# Side-chain requirements of a minibinder against a DUF4286 family protein

Target, a DUF4286 family protein from Bacteroidales: MVVNTTFHVEQSIEQEFIDWIRSDYISEAVTKAHLHTPLFMRILTPMEGGTGYAVQLQAQSKAHVEEWLEAIQPRLLSAMAQKWGKKVMFFTTVMEKVK

Starting minibinder, 94 residues: MRVLVRLDANGESVSYEIDLDGDPEETREKIYNKFEEVFEKGAIKYVRRYFDDDDDDDDEEEARRLIKIFHELFEVVVEIITYVLSEFEDLDFQ

Predicted structure:
Amino acid sequence: MVVNTTFHVEQSIEQEFIDWIRSDYISEAVTKAHLHTPLFMRILTPMEGGTGYAVQLQAQSKAHVEEWLEAIQPRLLSAMAQKWGKKVMFFTTVMEKVK
Amino acid sequence: MRVLVRLDANGESVSYEIDLDGDPEETREKIYNKFEEVFEKGAIKYVRRYFDDDDDDDDEEEARRLIKIFHELFEVVVEIITYVLSEFEDLDFQ
Repeated sequence: MVVNTTFHVEQSIEQEFIDWIRSDYISEAVTKAHLHTPLFMRILTPMEGGTGYAVQLQAQSKAHVEEWLEAIQPRLLSAMAQKWGKKVMFFTTVMEKVK
Repeated sequence: MRVLVRLDANGESVSYEIDLDGDPEETREKIYNKFEEVFEKGAIKYVRRYFDDDDDDDDEEEARRLIKIFHELFEVVVEIITYVLSEFEDLDFQ
């Protein structure tokens, strides 16, 4: 399964955001949600007011994705919203093969 | 191959089961059309979180700015989904 979260980040907090993704967000995704193969990408398409970023993660099971989406990611995104408010926006997508 | 694609946008959710045997550009268009409404509802819900009470004219202009940014982000999200789907067989060789 693939879980992708795409962010828009205002320029004023961009470096702090990058640091947080590397130190906190990806670390918890891997160590606590058991997701793997993290990919952190900057989106080169110009956007108004900031820069796009994506964090892509793979999961071995649906249970790992559910733990991420229902427990761990919501806490991380809440902390992000408390720190930066409307300066960071995001959407999450999940893709899985249908047998 | 069939893939279930799910979009979560600020409490709004939609799933779409798609067949990967088709043309990549046709796949992109189907995803865009399927997800556009839920994406817009999620963006509106996000903006209302910050401008819920009787806001001045500056807040209205800021809300429109945020909505514009969400639309740009949606187009990127569709591109990322399309790219991931094009690589999906390589990710799942089992």

In the starting model, the binder's first strand paired with the target backbone from Thr92 to Val98. Its second helix covered a largely hydrophobic sheet face bearing target Met89, Phe91, Thr93 and Met95, while its first helix reached the target loop at Gly85 and Lys86.

All structures and outcomes were computed by prediction, and none was measured experimentally. Each variant introduced binder mutations into the working design, the best so far, and these were carried forward only where stated.

## Variant 1

Leu4 was changed to Lys, Val84 to Ile and Glu87 to Arg. Leu4 had paired with the backbone of target Glu96, Val84 touched target Val2 and Met95, and Glu87 had no stable partner. The variant was predicted to be beneficial and became the working design. Ile84 additionally reached target Asn4 and Gln56, so better filling may have helped, although no mutation was isolated.

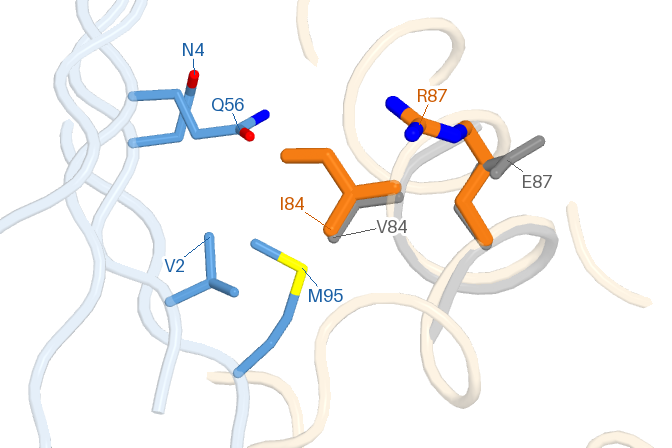
Val84 to Ile and Glu87 to Arg (old side chains gray, new orange), with target Val2, Asn4, Gln56 and Met95 (blue). These views use one predicted model apiece and draw its polar contacts as dashes; the discussion ignores those that don't recur across predictions.

## Variant 2

Phe70 to Leu and Ile81 to His altered residues lying against target Met89 and Phe91, and target Thr93, respectively. A much weaker binder was expected. Both positions kept their partners, and His81 added target Met95. Burying a polar imidazole may have been costly.

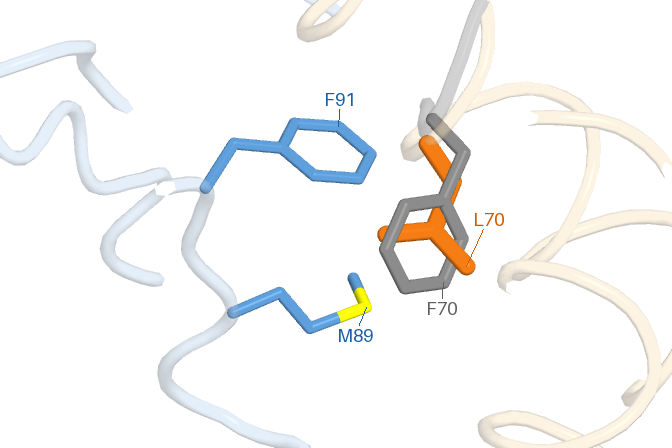
Phe70 to Leu, with target Met89 and Phe91.

## Variant 3

Phe88, which rested on target Met95, Glu96 and Lys97, was mutated to Asn. The change was computed to be unfavorable. Asn88 made no lasting contact, suggesting that a short polar group could not replace the ring's broad surface.

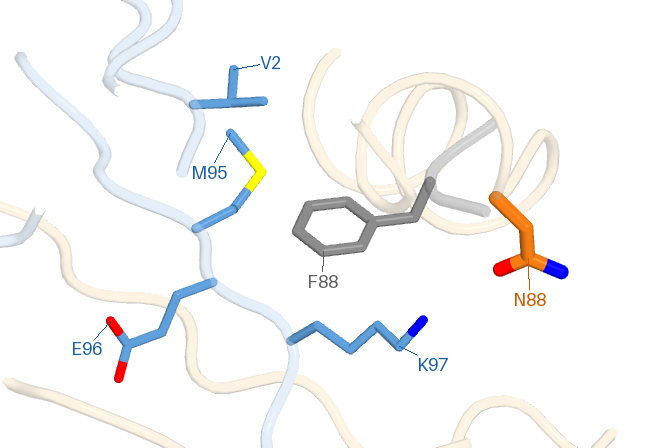
Phe88 to Asn, with target Val2, Met95, Glu96 and Lys97.

## Variant 4

Ile69 to Ser was combined with Phe88 to Tyr. Ile69 had contacted target His8, Glu48 and Met89, and Phe88 target Met95 through Lys97. The pair was predicted to be severely damaging. Tyr88 kept its partners and hydrogen-bonded to the backbone of target Lys97, whereas Ser69 retained only Met89, making it the likelier cause.

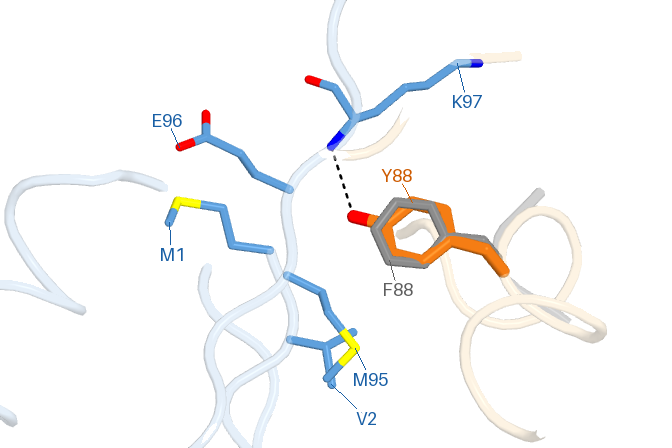
Phe88 to Tyr, with target Met95, Glu96 and Lys97.

## Variant 5

Val76, beside target Ile43, was mutated to Phe, and Leu85, beside target Met95, to Trp. The result was computed to be highly unfavorable. The binder could not be placed reliably, so crowding by the larger rings remained a conjecture.

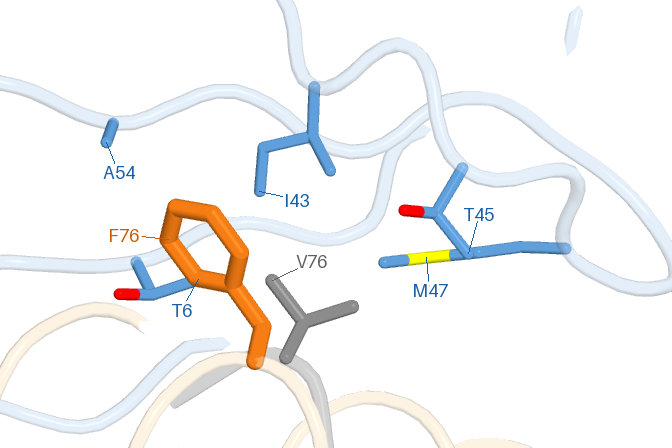
Val76 to Phe, with target Ile43, Thr45 and Met47.

## Variant 6

Phe70 to Ala removed a ring that touched target Met89 and Phe91. Predicted to be advantageous, the mutation entered the working design. Ala70 kept only Met89, but binder Tyr46 gained hydrogen bonds to the backbone of target Lys86 and Val88, and binder Tyr50 reached target Gly85. The smaller residue may have let the first helix settle closer.

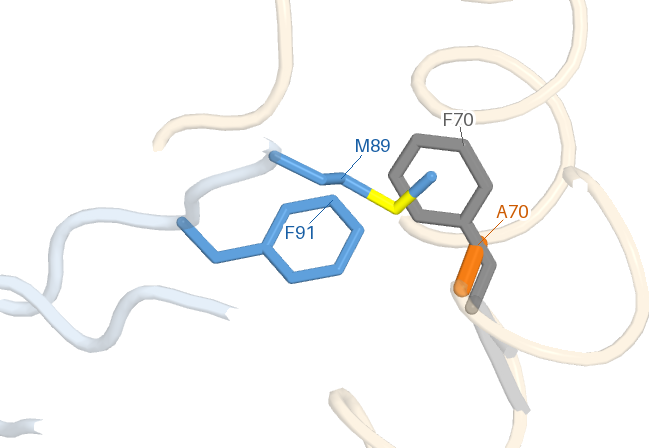
Phe70 to Ala, with target Met89 and Phe91.

## Variant 7

Ala70, next to target Met89, was returned to Phe, and Phe93, which lacked a stable partner, was changed to Asn. This variant was expected to bind more weakly. Phe70 regained target Phe91, while binder Tyr46 lost its bond to target Lys86. Given variant 6, the restored ring could explain the decline.

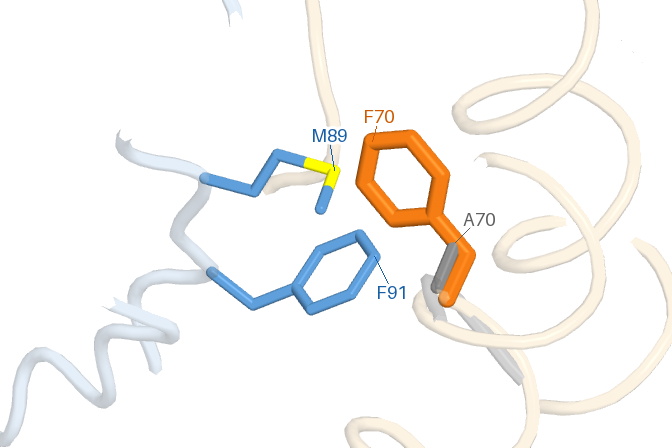
Ala70 to Phe, with target Met89 and Phe91.

## Variant 8

Arg2, whose backbone paired with target Val98, was mutated to Lys. The exchange was predicted to be neutral and was not kept. Lys2 lay against Val98 and preserved both pairing and charge, probably explaining the tolerance.

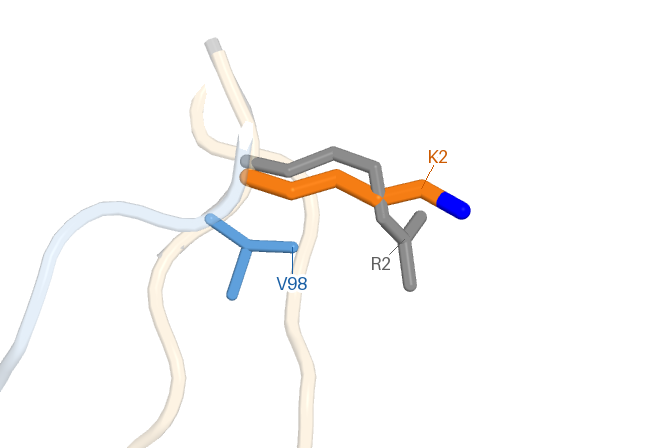
Arg2 to Lys, with target Val98.

## Variant 9

Arg2 to Lys, opposite target Val98, was joined by Phe88 to Leu, where the ring covered target Val2 and Met95 through Lys97. Together they were predicted to be deleterious. Leu88 only grazed Val2 and Lys97. Since Lys2 alone had been neutral, the lost aromatic surface was probably responsible.

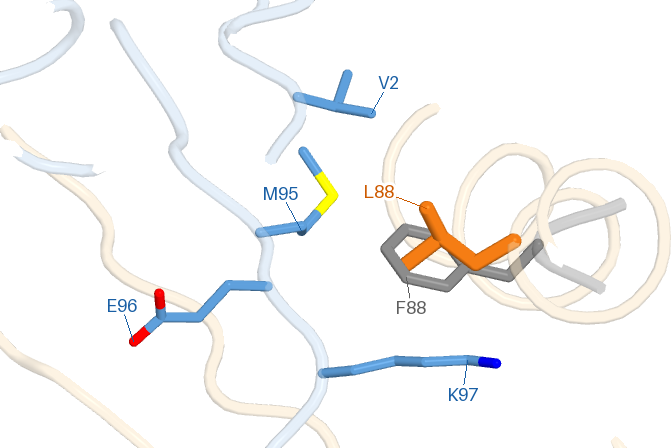
Phe88 to Leu, with target Val2, Met95, Glu96 and Lys97.

## Variant 10

Lys4, paired with target Glu96, was changed to Glu, and Ala9, touching target Phe91, to Gly. Predicted binding was far weaker. Glu4 kept the pairing but brought negative charge near Glu96, and Gly9 scarcely reached Phe91. Repulsion and a more flexible strand may both have contributed.

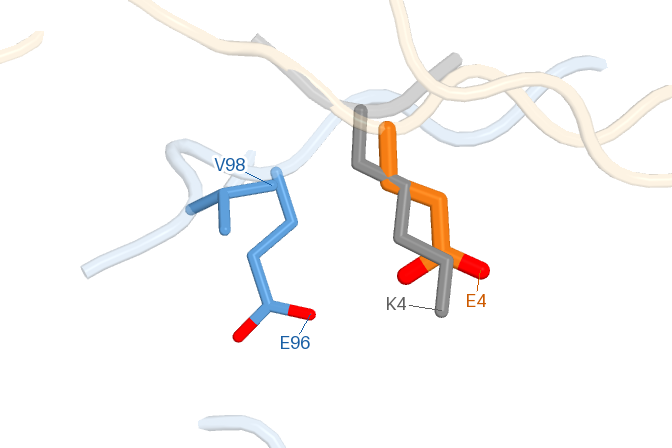
Lys4 to Glu, with target Glu96 and Val98.

## Variant 11

Val5 to Glu replaced a neighbor of target Met95, and Glu79 to Tyr a residue without persistent target contact. The combination was predicted to be strongly deleterious. Tyr79 remained unengaged, and binder Phe88 lost target Glu96 and Lys97. Glu5 still met Met95, plausibly a poor environment for a carboxylate.

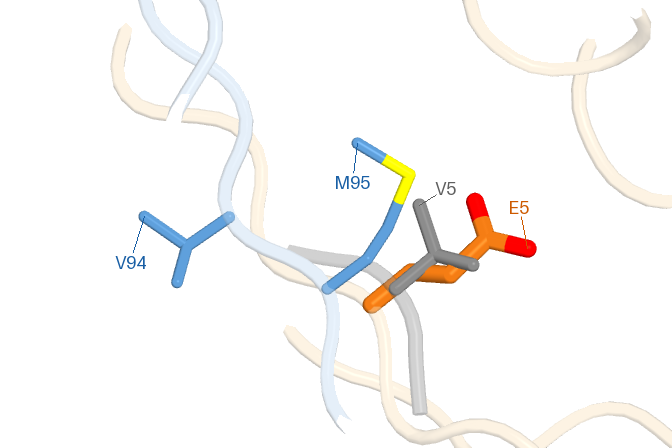
Val5 to Glu, with target Val94 and Met95.

## Variant 12

Arg6 was mutated to Glu and Tyr46 to Thr. Arg6 had paired with and leaned on target Val94; Tyr46 had touched target Met89 and bonded to the target backbone at Lys86 and Val88. The computed effect was very unfavorable. Glu6 kept only the pairing, and Thr46, presumably too short, disengaged. Either loss could have mattered.

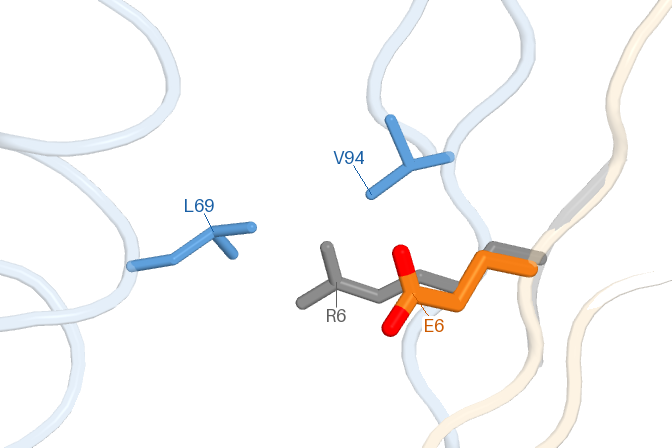
Arg6 to Glu, with target Leu69 and Val94.

## Variant 13

Val3 to Tyr accompanied Lys68 to Arg. Val3 had brushed target Glu96 and Val98, while Lys68 formed a salt bridge with target Glu48. Expected to be a stronger binder, this variant became the working design. Tyr3 contacted target Lys97 and Arg68 kept the bridge. The ring may have added useful surface, though the two effects were not separated.

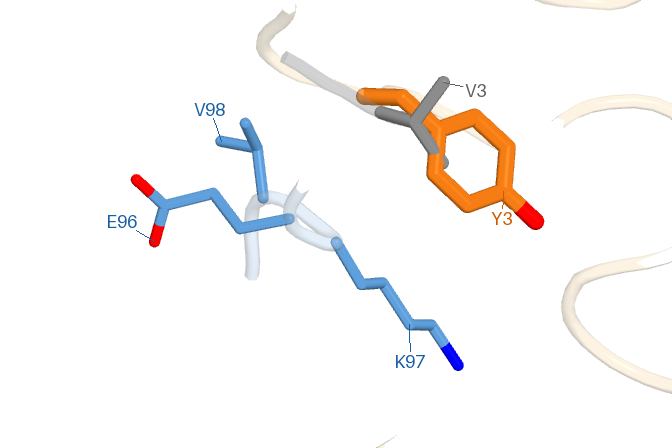
Val3 to Tyr, with target Glu96, Lys97 and Val98.

## Variant 14

Glu17, marginally contacting target Val98, was changed to Asp, and Tyr50, against target Gly85 and Lys86, to Phe. The pair was predicted to be tolerated without gain and was not retained. Asp17 had no stable partner. Phe50 stayed against the loop but lost the hydrogen bond to the Gly85 backbone, suggesting that the hydroxyl was dispensable.

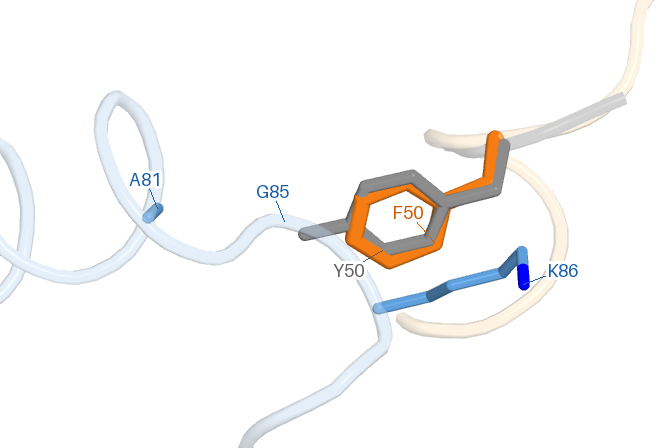
Tyr50 to Phe, with target Ala81, Gly85 and Lys86.

## Variant 15

Arg2 was mutated to Lys, Phe93 to Asn and Gln94 to Asn. Arg2 paired with target Val98; by now Phe93 touched target Val2 and Gln58, and Gln94 paired with target Met1. The set was predicted to be damaging. Lys2 kept its pairing, but both asparagines lost contact, implicating the binder's C-terminus.

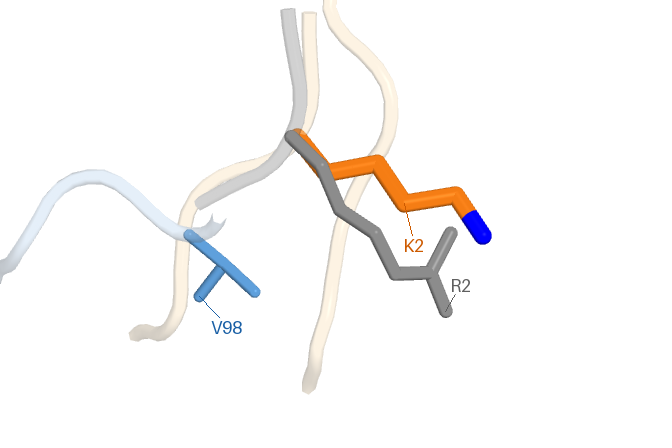
Arg2 to Lys, with target Val98.

## Variant 16

Asp8 to Ser and Ala9 to Phe altered residues that paired with target Thr92 and touched target Phe91, respectively. The variant was computed to be favorable, and both mutations were kept. Ser8 preserved the pairing, Phe9 contacted target Phe90 and Phe91, and binder Leu7 and Phe74 also reached Phe91. A larger aromatic cluster may have helped, as may removal of the charge.

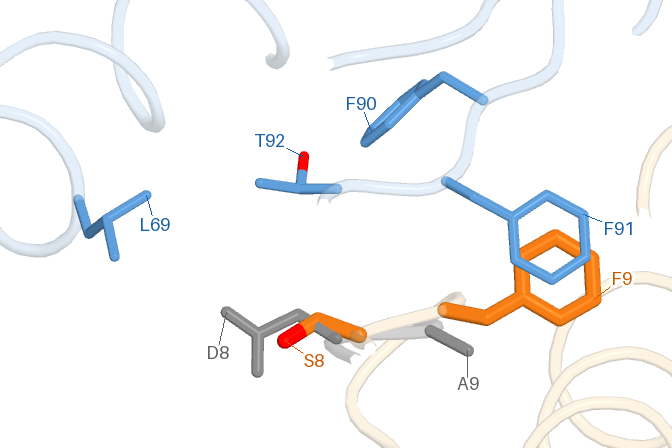
Asp8 to Ser and Ala9 to Phe, with target Phe90, Phe91 and Thr92.

## Variant 17

Leu7 was changed to Thr, Glu72 to Gln and Asp90 to Ala. Leu7 had touched target Phe91, Glu72 bonded to the backbone of target Glu48 despite their like charges, and Asp90 was unengaged. Weaker binding was predicted. Gln72 kept the bond, but Thr7 lost Phe91 and binder Phe9 lost target Phe90. Disrupting the cluster probably outweighed any relief of repulsion.

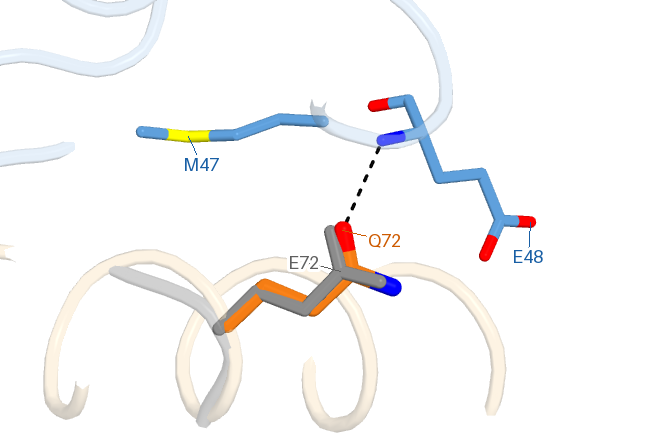
Glu72 to Gln, with target Met47 and Glu48.

## Variant 18

Leu91, which had no consistent target contact, was mutated to Ala. This was predicted to be deleterious. Ala91 was equally unengaged, so direct contacts offered no explanation. The effect may have been indirect, as the salt bridge to target Lys97 shifted from binder Glu89 to Asp92.

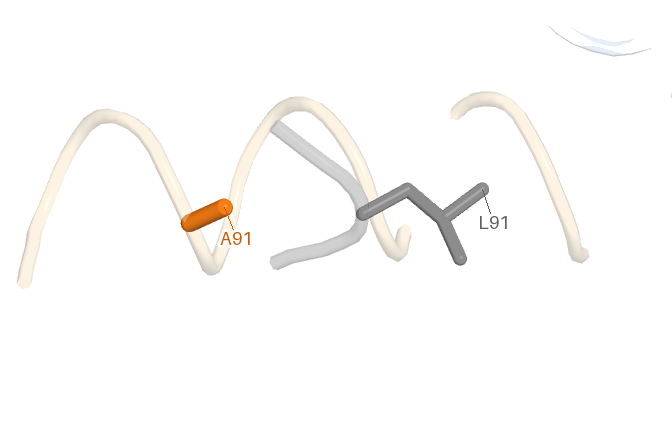
Leu91 to Ala, with the old binder overlaid on the new pose and no target residue close enough to draw.

## The resulting design and what the target favors

Variant 16 was the best overall and was expected to be a far stronger binder than the starting design. It carried Lys4, Ile84 and Arg87 from variant 1, Ala70 from variant 6, Tyr3 and Arg68 from variant 13, and its own Ser8 and Phe9.

Final sequence: MRYKVRLSFNGESVSYEIDLDGDPEETREKIYNKFEEVFEKGAIKYVRRYFDDDDDDDDEEEARRLIRIAHELFEVVVEIITYILSRFEDLDFQ

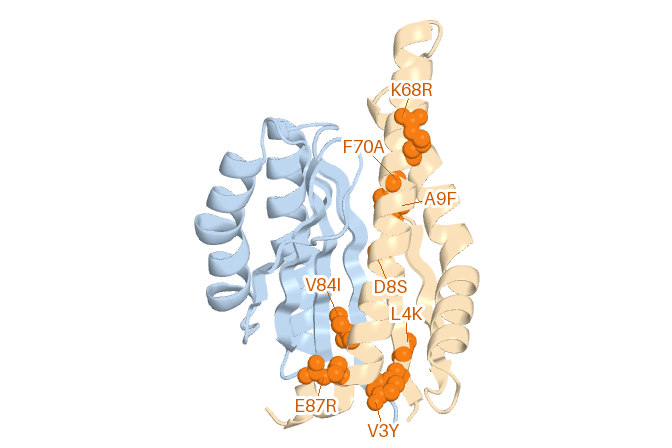
The final complex, with the target pale blue, the binder pale orange and side chains differing from the start as orange spheres.

The predictions favored a binder strand paired with the target through positions 2, 4, 6 and 8, with hydrophobic residues at 5, 7 and 9 covering target Met95, Phe91 and Phe90. On the binder's helices, they favored Tyr46 reaching the target backbone, aliphatic residues at 69, 81 and 84, a small residue at 70, and an aromatic ring at 88 beside target Met95 and Lys97. Either Lys or Arg at binder position 68 bridged to target Glu48.

The predictions disfavored shrinking binder Phe88 or Leu91. Less certainly, because the mutations came in combination, they also argued against acidic residues at binder positions 4 to 6, small polar residues at 7, 46, 69 and 93, and bulky rings at 76 and 85.